Designing a minibinder against a bacterial transferase

The target was a bacterial transferase, possibly one domain of it: MAGVKVSKGGRVNGHTCFYGRGYVSIGEDTWIGPRCRFYTHPNAEIVIGDNCDIAPEVAFVTGTHEIGSEMRRAGRGYCLPIEVGDGCWIGARTTILGGVHIGKGSVIAAGSVVVGDIPPNALAAGVPARVKRRLER

The starting binder was: GSLFDFSSVSPVVGLADNGLELLKYSGEALREAIRAFKRLYDAGEIDDDEAEWLARYLRRKAPRLDPVTARRARELAAEVLEYMERARQ

Predicted complex (target, then binder):
Amino acid sequence: MAGVKVSKGGRVNGHTCFYGRGYVSIGEDTWIGPRCRFYTHPNAEIVIGDNCDIAPEVAFVTGTHEIGSEMRRAGRGYCLPIEVGDGCWIGARTTILGGVHIGKGSVIAAGSVVVGDIPPNALAAGVPARVKRRLER
Amino acid sequence: GSLFDFSSVSPVVGLADNGLELLKYSGEALREAIRAFKRLYDAGEIDDDEAEWLARYLRRKAPRLDPVTARRARELAAEVLEYMERARQ
């Protein structure tokens, strides 16, 4: 039932892994690079739009924990969905956390950690990722 | 001012971050956020795609906020979309 859906022209390259039983949707003509990791959860979808290029070793992490006491810092677990808008370019070794929505046509520089939403048509980079400049539509 | 951090590169991000923070404090903050949006939008510093993104951002954040702040966030989102639509006519 729940699982990975790859739309027409979509491509998932070698050694990319989908963990868990959550839903992942990959849009038309979207290219998923090798060795990407999708950490899924049934209650938090990962949706990647059309015409995206996901570089190698990108990680999508829907799960997290509340910060607990010193006895166990990983407290109550929960998950949040991830959405990547159409036409995005996600650089190699980027990590995208749960709850993030990357607006259409944006570029995320390699090695970034995306913890918050990125507006459309933006170049963002860093740990945590910040908008560096706007891109022409 | 409070807007020169991240907003120097992306005014819509500055409004989103500062808007949500200020909405916790009063209904006057809501009116200030609406005025700021209109000024930036009319000046071309926030385009249509960014305005739509802002409205969706606020609506996505609202369920995780206290009820009063959530209502204000949804109202700001509605005002953004309404103003944008009127400007297109």
């Amino acid at each position: 039932m729940a699982g990975v859906k790859v739309s027409k022209g979509g491509r998932v390259n070698g050694h990319t892994c989908f963990y868990g039983r959550g839903y992942v949707s990959i849009g038309e003509d979207t290219w998923i690079g090798p060795r990407c990791r999708f950490y899924t959860h049934p209650n938090a979808e990962i949706v990647i739009g059309d015409n995206c290029d996901i570089a190698p070793e990108v990680a999508f992490v829907t799960g997290t924990h509340e910060i607990g006491s010193e006895m166990r810092r990983a407290g109550r677990g929960y998950c949040l969905p991830i959405e990547v808008g159409d036409g995005c370019w996600i650089g190699a070794r980027t990590t995208i956390l749960g709850g993030v929505h990357i607006g259409k046509g944006s570029v995320i520089a390699a090695g970034s950690v995306v913890v918050g939403d990125i507006p459309p048509n933006a170049l963002a980079a860093g740990v945590p990722a910040r908008v560096k400049r706007r891109l022409e539509r | 001012g409070s807007l020169f951090d991240f907003s120097s590169v992306s005014p819509v991000v500055g409004l989103a971050d500062n808007g949500l923070e200020l909405l916790k404090y009063s209904g006057e903050a809501l009116r200030e956020a609406i005025r700021a949006f209109k000024r930036l939008y009319d000046a071309g510093e926030i385009d249509d795609d960014e305005a739509e993104w802002l409205a969706r951002y606020l609506r996505r954040k609202a369920p995780r906020l206290d009820p009063v702040t959530a209502r204000r966030a949804r109202e700001l989102a509605a005002e953004v979309l309404e103003y944008m639509e009127r400007a297109r006519q």

All the structures and outcomes that follow were predicted by computer, and none was checked by experiment.

1. The first variant made the binder edits Val13→Leu in helix 1 and Tyr57→Val in helix 3. Neither old residue had known partners, since the starting design could not be placed reliably. The modelled interface improved, and this became the baseline. Leu13 rested on target Pro119, and Val57 on target His101 and Asp117. Either nonpolar side chain may have helped seat the binder.

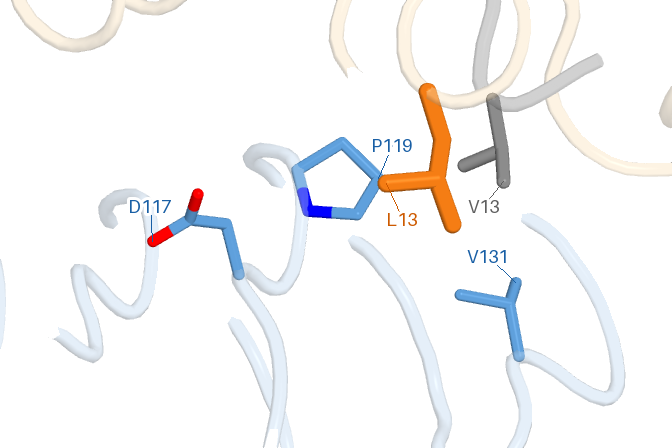
Val13→Leu near target Asp117, Pro119 and Val131, with the old side chain gray, the new one orange and target residues blue. These views use one predicted model apiece and draw its polar contacts as dashes; the text goes by what most predictions agree on, which may be fewer bonds.

2. Next came Val57→Lys and Arg60→Tyr in helix 3. Val57 had lain against target His101 and Asp117, while Arg60 grazed Pro81, Glu83 and His101. The pair was predicted to diminish binding and was dropped. The binder's placement became uncertain, perhaps because lysine fitted the valine's spot poorly, though the tyrosine could also have been responsible.

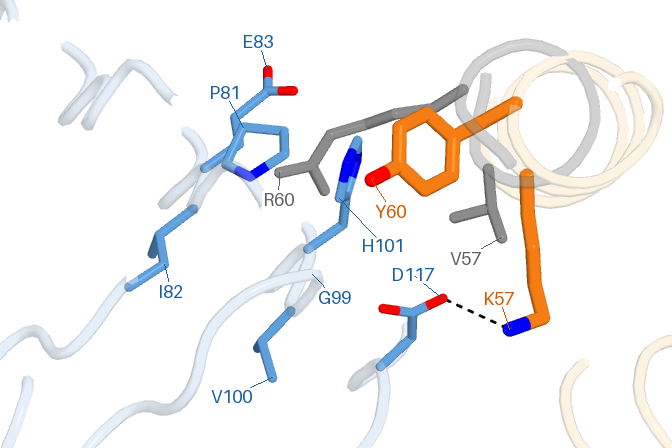
Arg60→Tyr and Val57→Lys, with target residues including Glu83, His101 and Asp117.

3. Val12→Ala shortened a helix 1 side chain that touched target Pro119. The modelled interface held level, and the baseline stayed. Alanine lost the contact, which suggests it had contributed little.

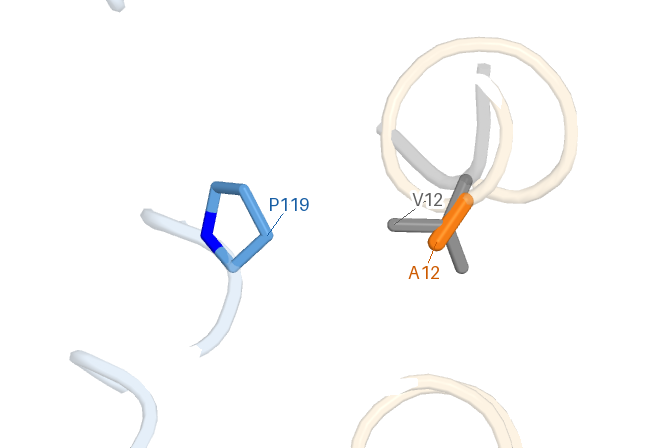
Val12→Ala beside target Pro119.

4. Gly14→Ala and Leu23→Met changed helix 1 residues with no consistent hold on the target. Together they were predicted to boost binding, and both were kept. The new residues made no lasting contact either, so contacts do not explain the gain. Alanine favors helices more than glycine does and may have steadied this one.

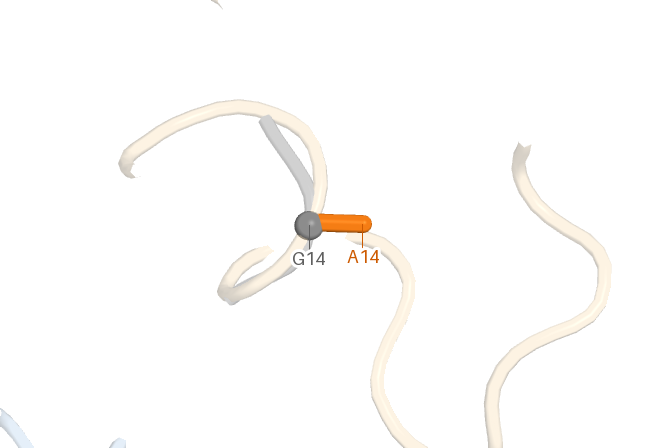
Gly14→Ala, with no target residue close enough to draw.

5. Val57→Arg replaced only the valine lying against target His101 and Asp117. The modelled interface deteriorated, so valine stayed. Arginine formed a salt bridge with Asp117 but left His101. Binder Trp53 and Arg56 also lost His101, and binder Leu13 lost Pro119. The long side chain apparently cost more in surrounding fit than its charge repaid.

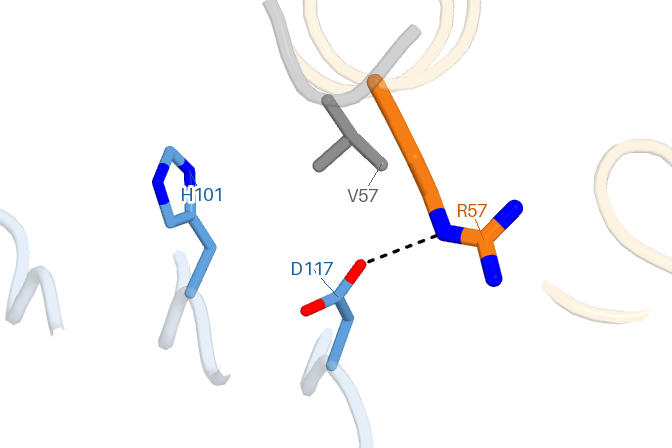
Val57→Arg near target His101 and Asp117.

6. Lys61→Glu and Arg64→Ala altered helix 3, where the lysine formed a salt bridge with target Asp117 and the arginine leaned on target Leu80. Predicted binding diminished sharply, and the variant was discarded. No dependable binding position remained. Glutamate would be expected to repel Asp117, and alanine might not reach Leu80, but these effects could not be separated.

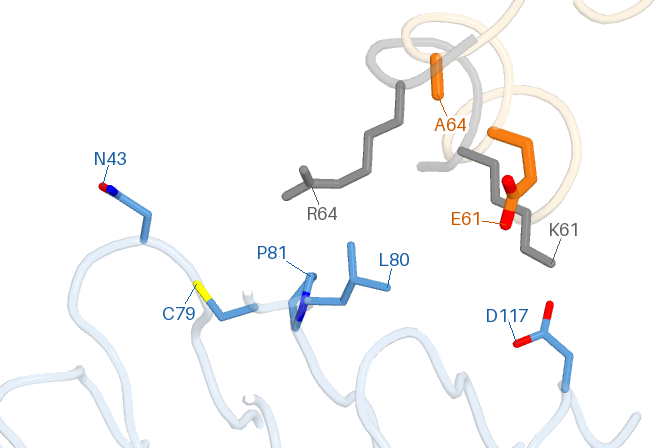
Lys61→Glu and Arg64→Ala, with target residues including Leu80, Pro81 and Asp117.

7. Glu50→Asp and Arg64→Lys preserved both charges in helix 3. Glu50 had touched target Pro120 and paired with target Arg134, while Arg64 met Leu80. The modelled interface deteriorated, leaving the baseline in place. Lys64 kept Leu80 and Asp50 kept the salt bridge, but the Pro120 contact vanished, as did a backbone hydrogen bond from binder Glu45 to Arg134. Aspartate may have been too short.

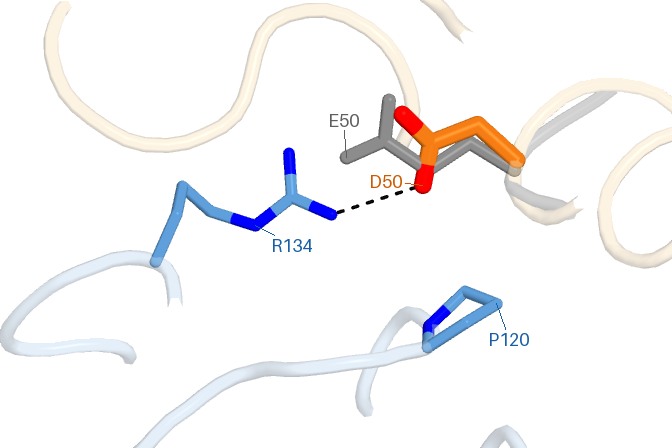
Glu50→Asp near target Pro120 and Arg134.

8. Val9→Pro changed a loop residue resting on target Arg133, and Leu76→Phe changed a helix 4 residue with no regular target partner. Predicted binding was essentially unchanged, and neither edit was kept. Pro9 met target Val131 instead, apparently an even trade, while Phe76 remained unengaged.

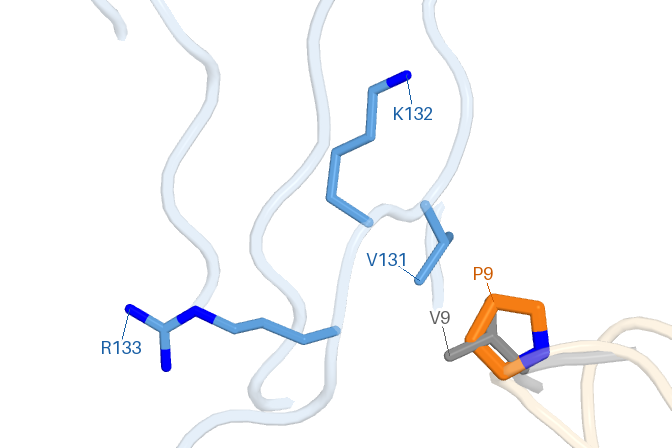
Val9→Pro beside target Val131, Lys132 and Arg133.

9. Glu50→Val and Lys61→Tyr removed the charges that paired with target Arg134 and Asp117, respectively. Glu50 had also touched Pro120. The modelled interface deteriorated severely, and the baseline stood. The binder no longer settled convincingly, probably because salt bridges anchoring helix 3 were gone, though each edit's share was unknown.

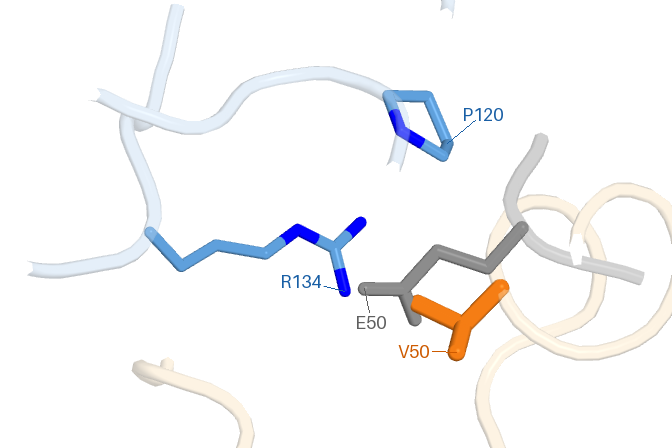
Glu50→Val near target Pro120 and Arg134.

10. Ala16→Lys lengthened a helix 1 residue that had no persistent target contact. This edit was predicted to boost binding and joined the baseline. Lys16 lay against target Asp117 and formed a salt bridge with it. Binder Lys61 gained a hydrogen bond to the backbone of target Gly99, while binder Val57 let go of Asp117. Position 16 seemed to offer a better approach to this acidic residue than position 57 had.

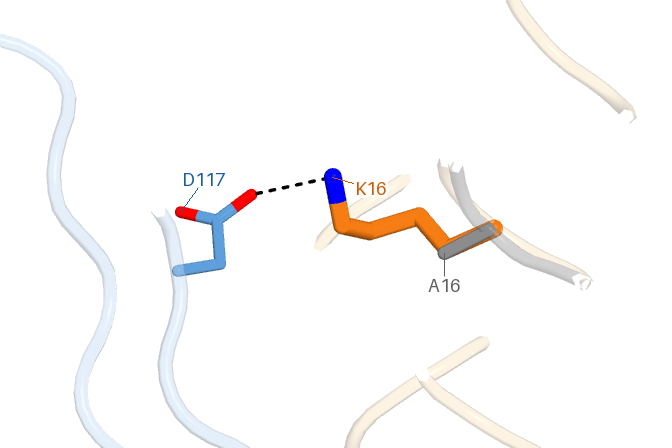
Ala16→Lys beside target Asp117.

11. Pro11→Asp and Val12→Lys added charges to helix 1, where proline brushed target Arg134 and valine touched target Pro119. A large deterioration of the modelled interface followed, and both edits were dropped. The binder shifted, leaving Asp11 without a partner and Lys12 near the similarly charged Arg134. Binder Leu13 lost Pro119, and Lys16 lost Asp117. Since alanine had been tolerated at 12, repulsion or the loss of proline seemed likelier causes than the loss of valine.

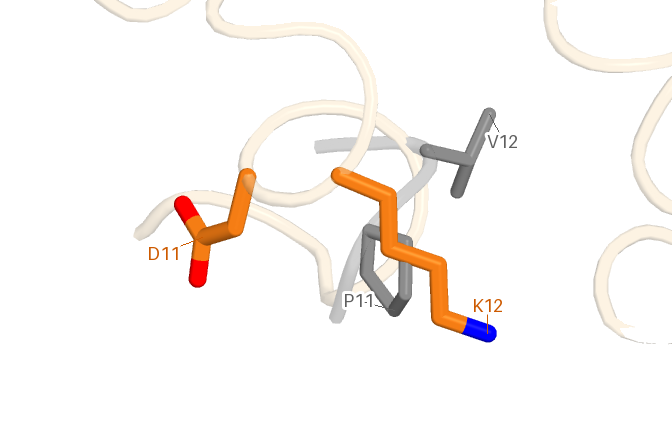
Val12→Lys and Pro11→Asp, with the old binder overlaid on the new pose and no target residue close enough to draw.

12. Arg56→Gly and Val57→Ala trimmed helix 3, where arginine formed a salt bridge with target Glu83 and valine contacted target His101. The variant was predicted to diminish binding and was set aside. Gly56 had no partner, and Ala57 only skimmed Asp117. Binder Arg60 gained a hydrogen bond to His101, apparently too little to offset the lost contacts or glycine's flexibility.

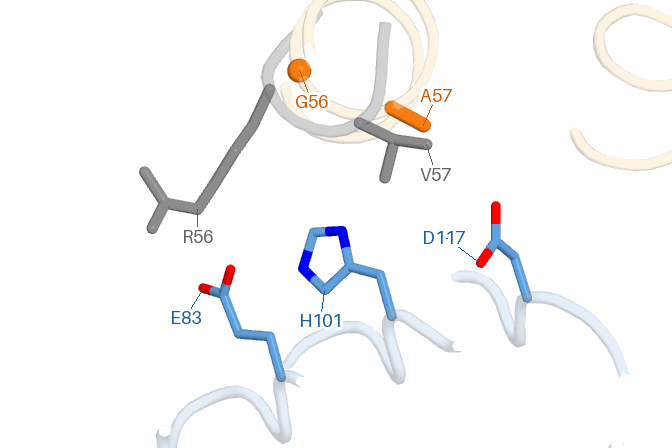
Val57→Ala and Arg56→Gly near target Glu83, His101 and Asp117.

13. Asn18→Gln changed a helix 1 residue outside the interface, and Arg56→His replaced the partner of target Glu83. The modelled interface improved, and both edits were carried forward. Gln18 stayed unengaged, while His56 sat against Glu83 and hydrogen-bonded to it. Binder Val9 gained target Lys132, although binder Trp53 lost a hydrogen bond to the Ile118 backbone and binder Arg60 lost a salt bridge with Glu83. Histidine may have fitted more snugly, or glutamine may have stabilized its helix.

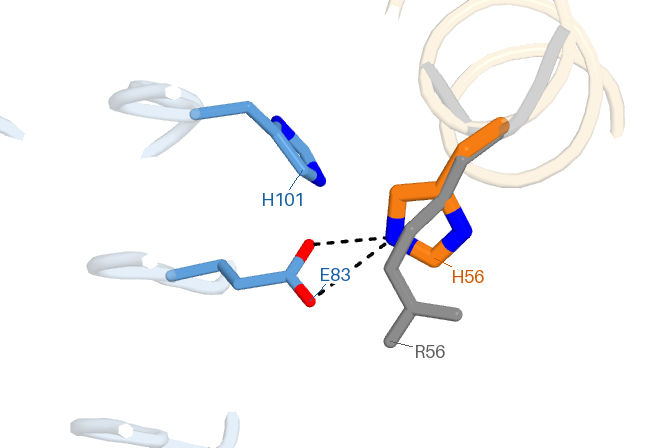
Arg56→His near target Glu83 and His101.

14. Ser10→Asp changed a loop residue at the fringe of target Pro119 and Val131. With it came Lys61→Arg, replacing the lysine that engaged Asp117 and the Gly99 backbone. Predicted binding diminished greatly, so the baseline was retained. Both new residues kept the old contacts, but binder Val9 lost target Val131 and Lys132, and binder Arg60 lost His101. Either the charge in the loop or the bulkier arginine may have disturbed its neighbors.

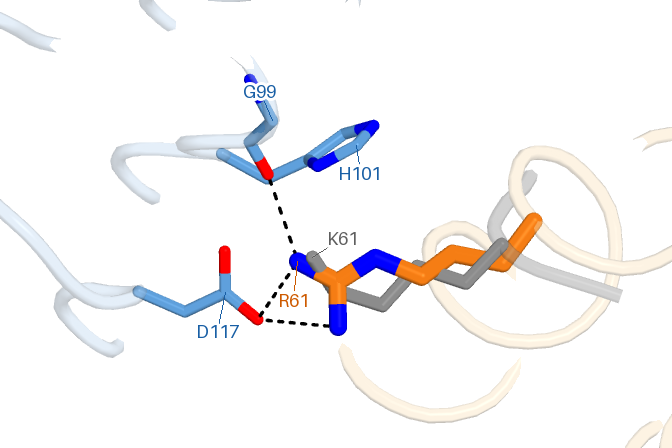
Lys61→Arg near target Gly99, His101 and Asp117.

15. Arg64→Met replaced a side chain that lay across target Leu80 and Pro81 and hydrogen-bonded to the Asn43 backbone. The modelled interface showed little change, and arginine stayed. Methionine lost the hydrogen bond but still covered Leu80 and Pro81, suggesting that nonpolar reach mattered more here than charge.

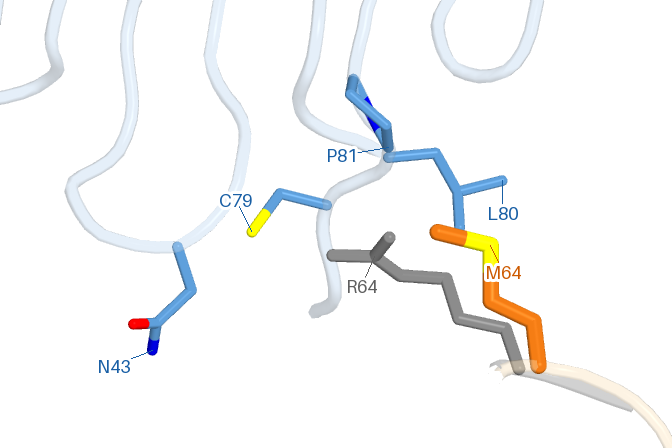
Arg64→Met near target Asn43, Cys79, Leu80 and Pro81.

16. Glu45→Asp shortened a binder loop residue whose backbone hydrogen-bonded to target Arg134. Predicted binding stayed about the same, and the edit was not adopted. The bond survived, presumably because it did not depend on side-chain length.

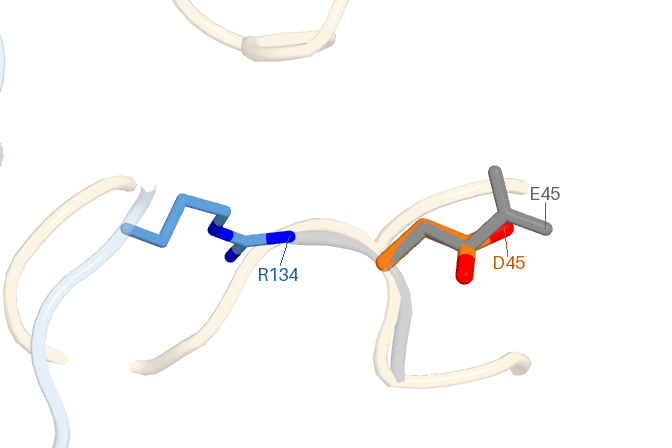
Glu45→Asp beside target Arg134.

The best design overall was variant 13, which combined Val13→Leu, Gly14→Ala, Ala16→Lys, Asn18→Gln, Leu23→Met, Arg56→His and Tyr57→Val. Its modelled interface was confidently placed and far better than the start's. Its sequence was: GSLFDFSSVSPVLALKDQGLELMKYSGEALREAIRAFKRLYDAGEIDDDEAEWLAHVLRRKAPRLDPVTARRARELAAEVLEYMERARQ

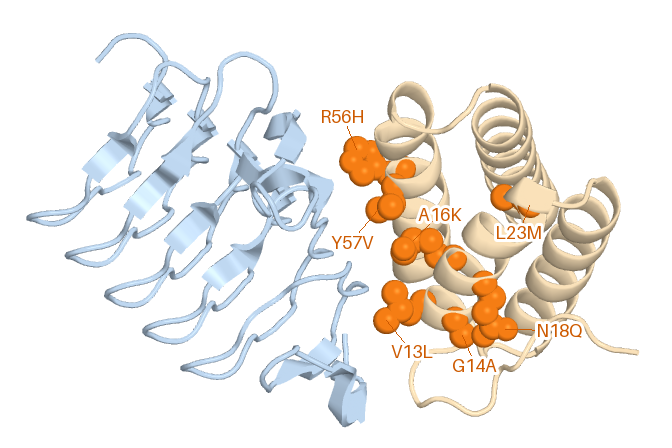
The whole final complex, with the target pale blue, the binder pale orange and side chains that differ from the start as orange spheres.

The predictions favored a binder that covered target residues Asp117 to Pro120 with nonpolar side chains and flanked them with matching charges. Binder Leu13 rested on Pro119, and Trp53 spread across that whole stretch. Lysines at binder positions 16 and 61 paired with Asp117, while Glu50 paired with Arg134 and Asp49 with Lys104 and Arg137. Trp53 and Asp49 were never edited, so their importance was inferred from contacts alone.

Further along helix 3, the models favored a compact valine at 57 against target His101, a hydrogen-bonding histidine at 56 against Glu83, and a long side chain at 64, charged or not, over Leu80 and Pro81. The clearest thing to avoid was arginine at 57. Paired edits also argued, less conclusively, against adding charges at binder positions 10 to 12, shrinking 56 and 57, or replacing Glu50 or Lys61, even with a residue of the same charge.